Shaping a minibinder against an Oceanospirillales ADP-ribose pyrophosphatase

This site on ADP-ribose pyrophosphatase from Oceanospirillales poses a mixed chemical problem. Nonpolar side chains lie among charged ones and exposed backbone groups, so a binder has to cover greasy surface while compensating any polar atoms it takes away from water. Nothing here has been assayed: structures and effects on binding are all model predictions.

Target sequence: MKYCSECGNKVSYYTPEGDNRPRHNCHFCQIIHYSNPNIVAGCLPVYQKNKILLCKRAIEPRRGYWTLPAGYMENNESVEAAALRETREEANAEVNIISLYTLTSIVHASQVQMLFLAELPTPEFSSGIESLDVQLFSFEDIPWNQLAFQTIKNALTFYIEDYKAGKFPLHNVVLKAPPKQLIKP

Starting 70-residue minibinder: SMKNMTEKEVVKELESVIAQYFGFLDIEIDYTAFKKEDGSWKVYAIVTDKNGKVYKYVLDENGLKFVEIQ

At the start, the binder's first helix and the loop after it lie against target P61, R62, H108, A109 and F149, while its fourth strand pairs with the target backbone from P179 to I183. Substitutions always refer to the binder, and each trial is made on the baseline, the best design so far.

Trial 1 is E68I, and its predicted effect on binding, judged against the baseline, is a reduction. Binder E68, on the fourth strand, forms a salt bridge with target K180, which isoleucine cannot do. That loss may contribute, but the variant cannot be placed reliably on the target, so the cause stays open. The starting design is kept.

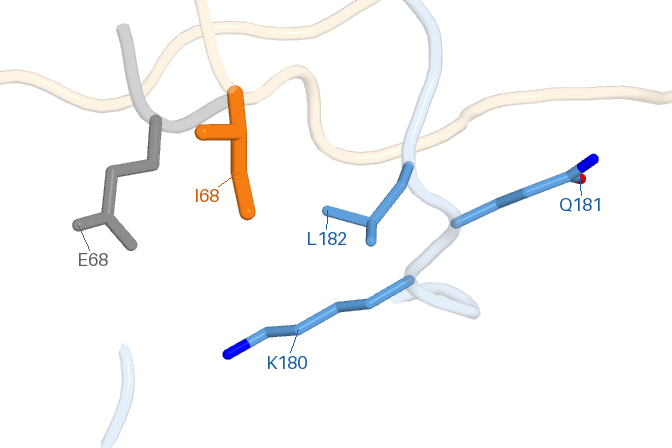
Binder E68I, with the old side chain gray, the new one orange, and target K180, Q181 and L182 blue. Here and below, any dashes link polar atoms that lie close in one sampled model; the description keeps to bonds found in a majority of the models.

In trial 2, it seems that E15L/F24I/I69V, when placed in the baseline, is unfavorable to predicted binding. The binder's helical E15 rests on target P61 and R62, its loop residue F24 covers target V40 and A70, and its I69 grazes target I183. No dependable complex emerges, so I cannot separate the lost charge from the reduced nonpolar bulk. The set is dropped.

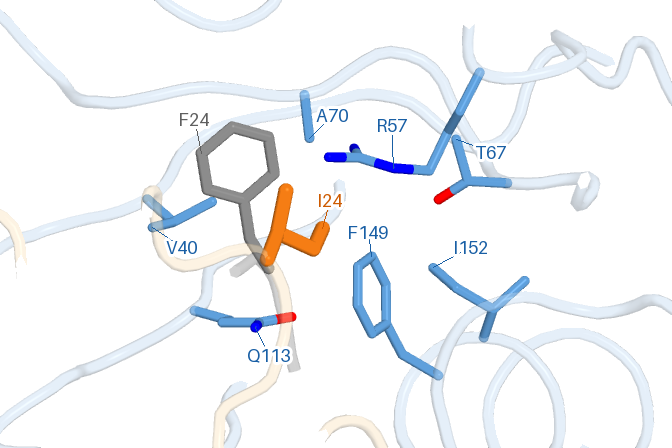
Binder F24I among target V40, A70, F149 and I152.

Trial 3, F22Y/F66L, seems to help predicted binding and becomes the baseline. In the binder's loop, Y22 lies against target A109 as phenylalanine did. On the fourth strand, L66 keeps the backbone hydrogen bonds to target P179 and Q181 but gives up packing against K180. These contacts do not explain the gain, and this trial alone cannot apportion it.

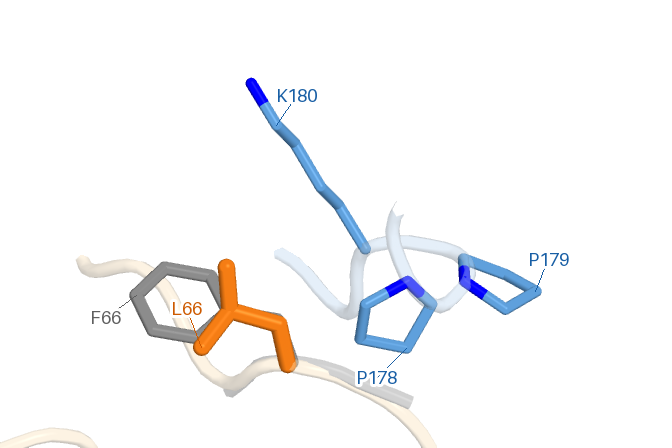
Binder F66L beside target P178, P179 and K180.

Trial 4 puts E68I into this baseline, and the predicted affinity improves greatly. Isoleucine loses the salt bridge but retains packing against target K180 and L182 and the backbone bonds to Q181 and I183. Elsewhere, binder L25 replaces I27 against target P61, binder K50 reaches target N38, and binder Y55 gains a hydrogen bond to target S110. A beta-branched residue suits a strand and may steady the pairing, but given trial 1, the benefit appears to depend on Y22, L66 or both. I68 is carried forward.

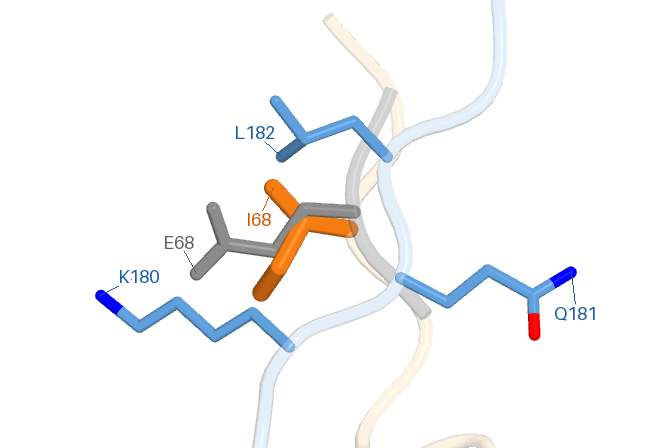
Binder E68I alongside target K180, Q181 and L182.

Trial 5 is L25V/D26P/Y55K, whose computed effect on binding is a large reduction. Binder loop residue L25 touches target P61 and F149 and bonds through its backbone to R57, while binder Y55, on the third strand, covers target H108 and A109. The variant has no trustworthy placement. Valine's shorter reach, proline's constraint on the loop or the lost ring could each be responsible, and none is kept.

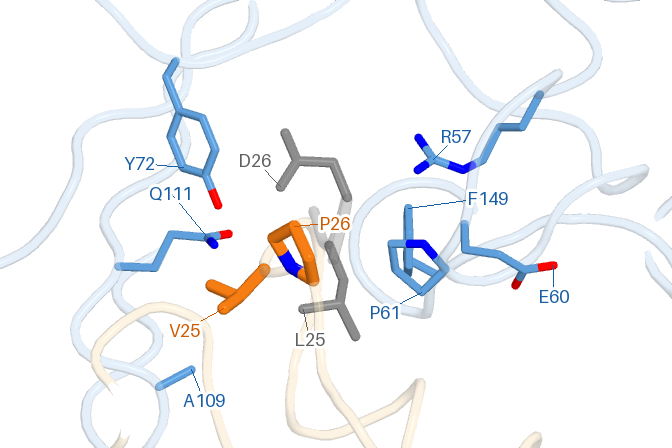
Binder L25V/D26P near target R57, P61, Y72 and F149.

In trial 6, N51M/K53I appears strongly unfavorable to modelled binding and is set aside. Binder N51 hydrogen-bonds from a loop to target N38, which methionine only brushes. Binder K53 on the third strand grazes target S110, whereas isoleucine finds no stable partner. Binder L25, K50 and Y55 also lose packing, although E15 gains a salt bridge to target R62. I infer that this polar edge prefers polar partners.

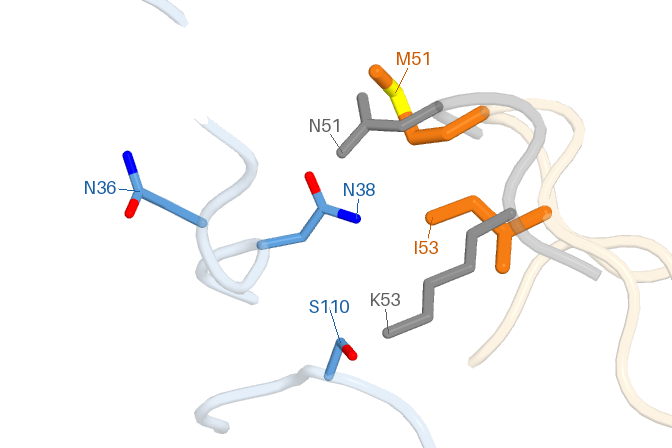
Binder N51M/K53I facing target N36, N38 and S110.

Trial 7, Y22S/Y57F/I69V, seems to hurt predicted binding badly, so the baseline stands. Binder Y22 contacts target A109, Y57 on the binder's third strand meets target P178, and binder I69 now lies on target I183 and P185. Every substitution removes atoms, serine most of all. Lost packing is plausible, but the model settles on no clear arrangement in which to check it.

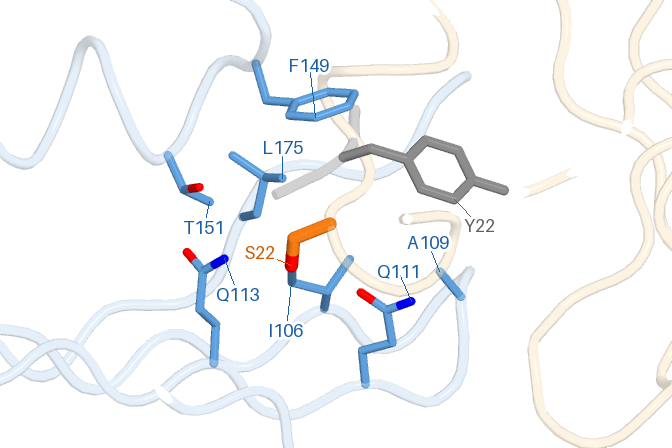
Binder Y22S, overlaid on the earlier design's pose, near target I106, A109, F149 and L175.

For the Q20Y variant of trial 8, predicted affinity declines sharply. Binder Q20, in the helix, only skims target Q150 and L175. Tyrosine packs against target R62, A148, F149, Q150 and P185, but the binder shifts, and its E15 loses contact with target P61 and the R62 backbone. The ring seems to win its contacts at the expense of the original seating. Q20 stays.

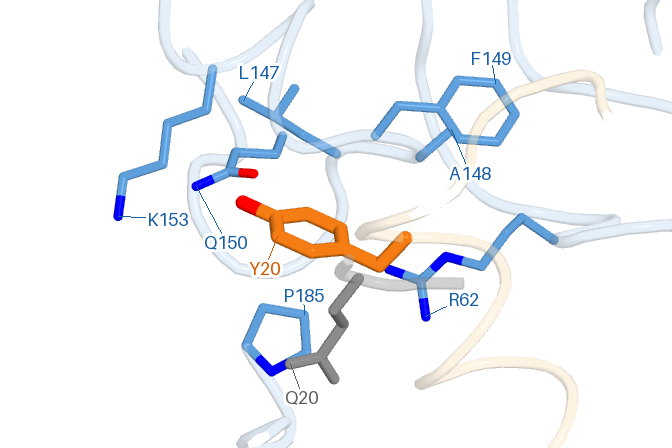
Binder Q20Y, with the old binder overlaid on the new pose, near target R62, F149, Q150 and P185.

Trial 9 is E15M/L66K/I68F, and the modelled effect on binding is a steep drop. Binder E15 hydrogen-bonds to the backbone of target R62, a role methionine's side chain is ill suited to, while binder L66 and I68 pair with the target strand. Lysine near target K180, or a bulky ring, might disturb that pairing. With the variant's position uncertain these remain guesses, and the baseline is unchanged.

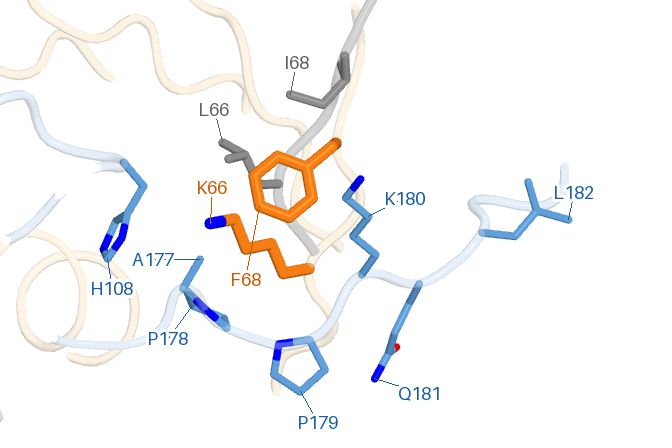
Binder L66K/I68F along target P178, P179, K180, Q181 and L182.

In trial 10, it seems that I27Q/Y55F/I68T is favorable to predicted binding, and all three enter the baseline. Binder loop position 27 remains at the fringe of target E60 and P61. Binder F55 still covers target H108 and A109 without tyrosine's hydrogen bonds, suggesting that the hydroxyl is dispensable. Binder T68, also beta-branched, preserves the strand pairing while releasing target L182. Binder E15 gains a salt bridge to target R62, but no single substitution can be credited.

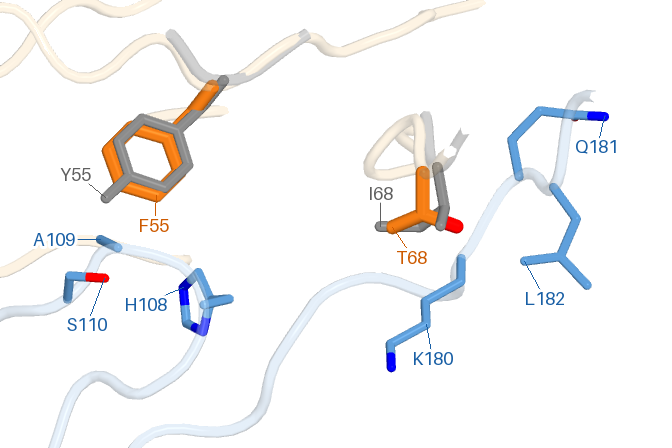
Binder Y55F/I68T with target H108, A109, S110, K180 and L182.

Trial 11, A19G/Y22A/E28K, seems to hurt computed binding severely and is discarded. Binder A19 sits against target R62 and F149, and both it and binder Y22 bond to the backbone of target Q150. Binder loop residue E28 touches target E60. Lysine looks complementary there, but glycine may loosen the helix and alanine removes a ring. No reliable docking is available to distinguish these effects.

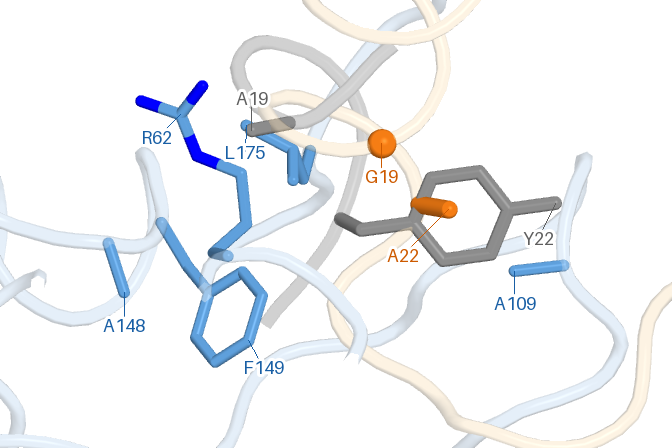
Binder A19G/Y22A near target R62, A109, F149 and L175.

For A19L in trial 12, predicted affinity falls steeply. Leucine contacts target P61 and R62, giving up alanine's packing against target F149 and its backbone bond to Q150. The binder moves, and its N51 trades target N38 for S35. This part of the helix probably approaches too closely to accommodate a larger side chain, and alanine is retained.

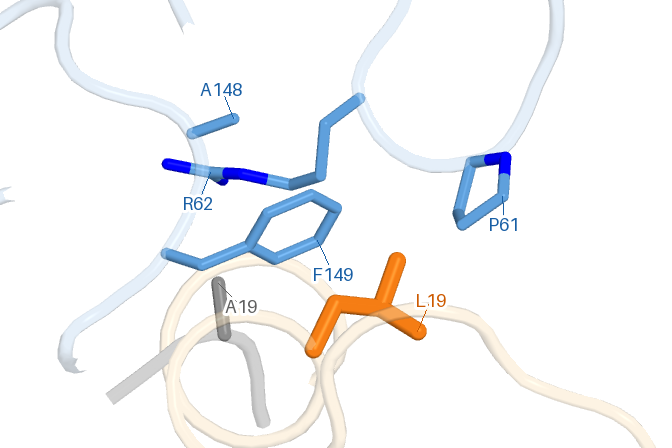
Binder A19L against target P61, R62, A148 and F149.

Trial 13 is G23I, whose expected effect on binding is a large reduction. Binder G23, in the loop, makes a backbone hydrogen bond to target Q113. Isoleucine reaches target V40, I106, F149 and T151, but that bond goes, along with binder Y22's bond to target Q150 and binder F24's packing against target G71 and Y72. Glycine, which stays, probably permits a loop shape that positions its neighbors.

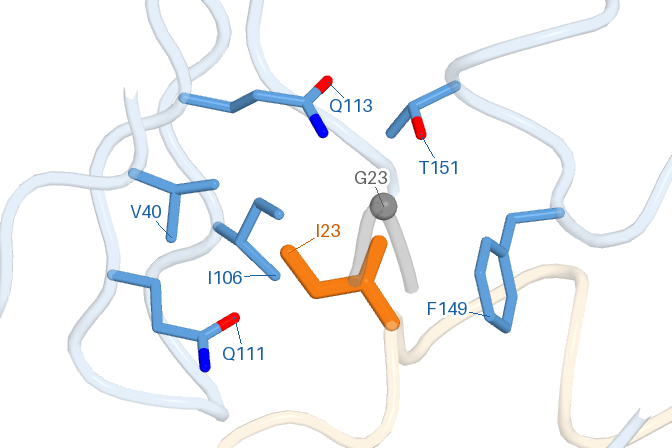
Binder G23I among target V40, I106, Q113, F149 and T151.

In trial 14, the reversion L66F appears unfavorable to predicted binding, so leucine remains. Phenylalanine keeps the strand's backbone bonds and adds packing against target P178 and K180, while binder E28 loses touch with target E60. This isolates a preference for leucine in the present baseline, though the local contacts offer no clear reason for it.

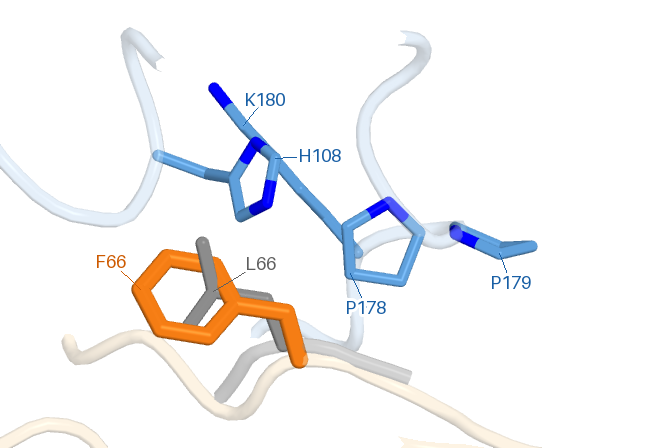
Binder L66F beside target H108, P178, P179 and K180.

Trial 15, N51D/T68I, seems to hurt modelled binding greatly and is not adopted. Aspartate loses the hydrogen bond to target N38 and only skirts it and N36. Binder I68 regains target L182, but binder I69 comes off target I183 and P185. Since isoleucine serves well in trial 4, and trial 6 also loses the N38 bond, I suspect N51D, although the behavior of position 68 depends on its background.

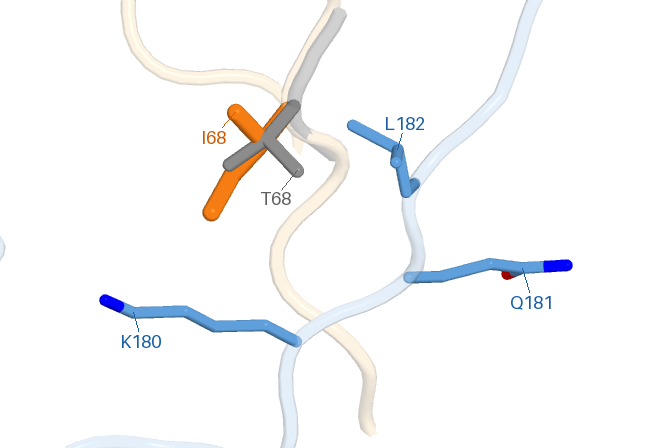
Binder T68I next to target K180, Q181 and L182.

For the E15H/F24M variant of trial 16, predicted affinity declines markedly, and the baseline holds. Binder E15 has its salt bridge to target R62, and binder F24 spreads over target V40, A70, G71 and Y72. A mostly neutral histidine and a flexible methionine would probably reproduce these contacts poorly, but the variant yields no credible complex to inspect.

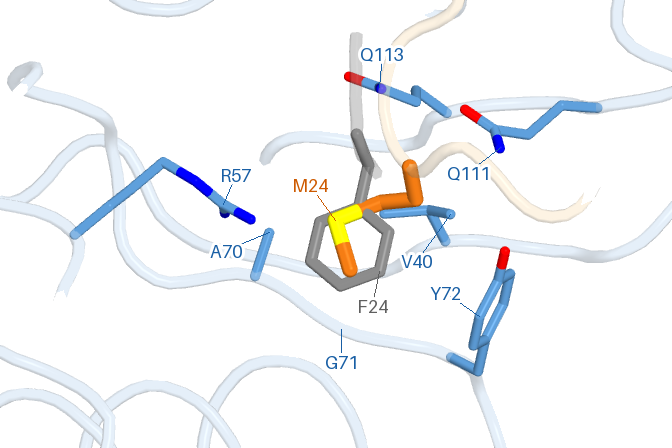
Binder F24M among target V40, A70, G71 and Y72.

The best design overall comes from trial 10 and carries F22Y/I27Q/Y55F/F66L/E68T. It is predicted to bind far better than the start, with a confidently modelled interface.

Final sequence: SMKNMTEKEVVKELESVIAQYYGFLDQEIDYTAFKKEDGSWKVYAIVTDKNGKVFKYVLDENGLKLVTIQ

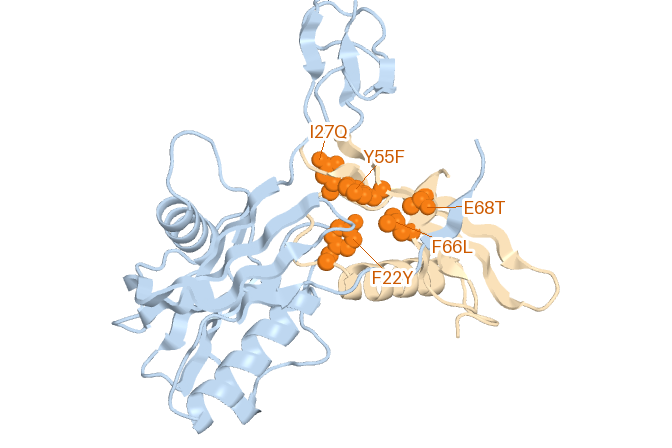
The final complex, with the target pale blue, the binder pale orange, and side chains that differ from the start as orange spheres.

The predictions favor a binder whose helix and following loop sit close to the target. That means a small alanine at binder position 19 against target F149, and glycine at 23 for the backbone bond to target Q113. They also favor keeping binder E15 by target R62, rings at binder positions 22, 24 and 55, binder L25 on target P61 and F149, and binder N51 as a neutral partner for target N38, though these preferences rest on combined substitutions.

Along the binder's fourth strand, the predictions favor backbone pairing with target P179, Q181 and I183, with leucine over phenylalanine at binder position 66. Once binder Y22 and L66 are present, a beta-branched residue suits 68, and the salt bridge to target K180 is expendable. They disfavor stripping polarity from binder positions 51 and 53 together and, most clearly, adding bulk at 19, 20 or 23, where new contacts come at the cost of the existing fit.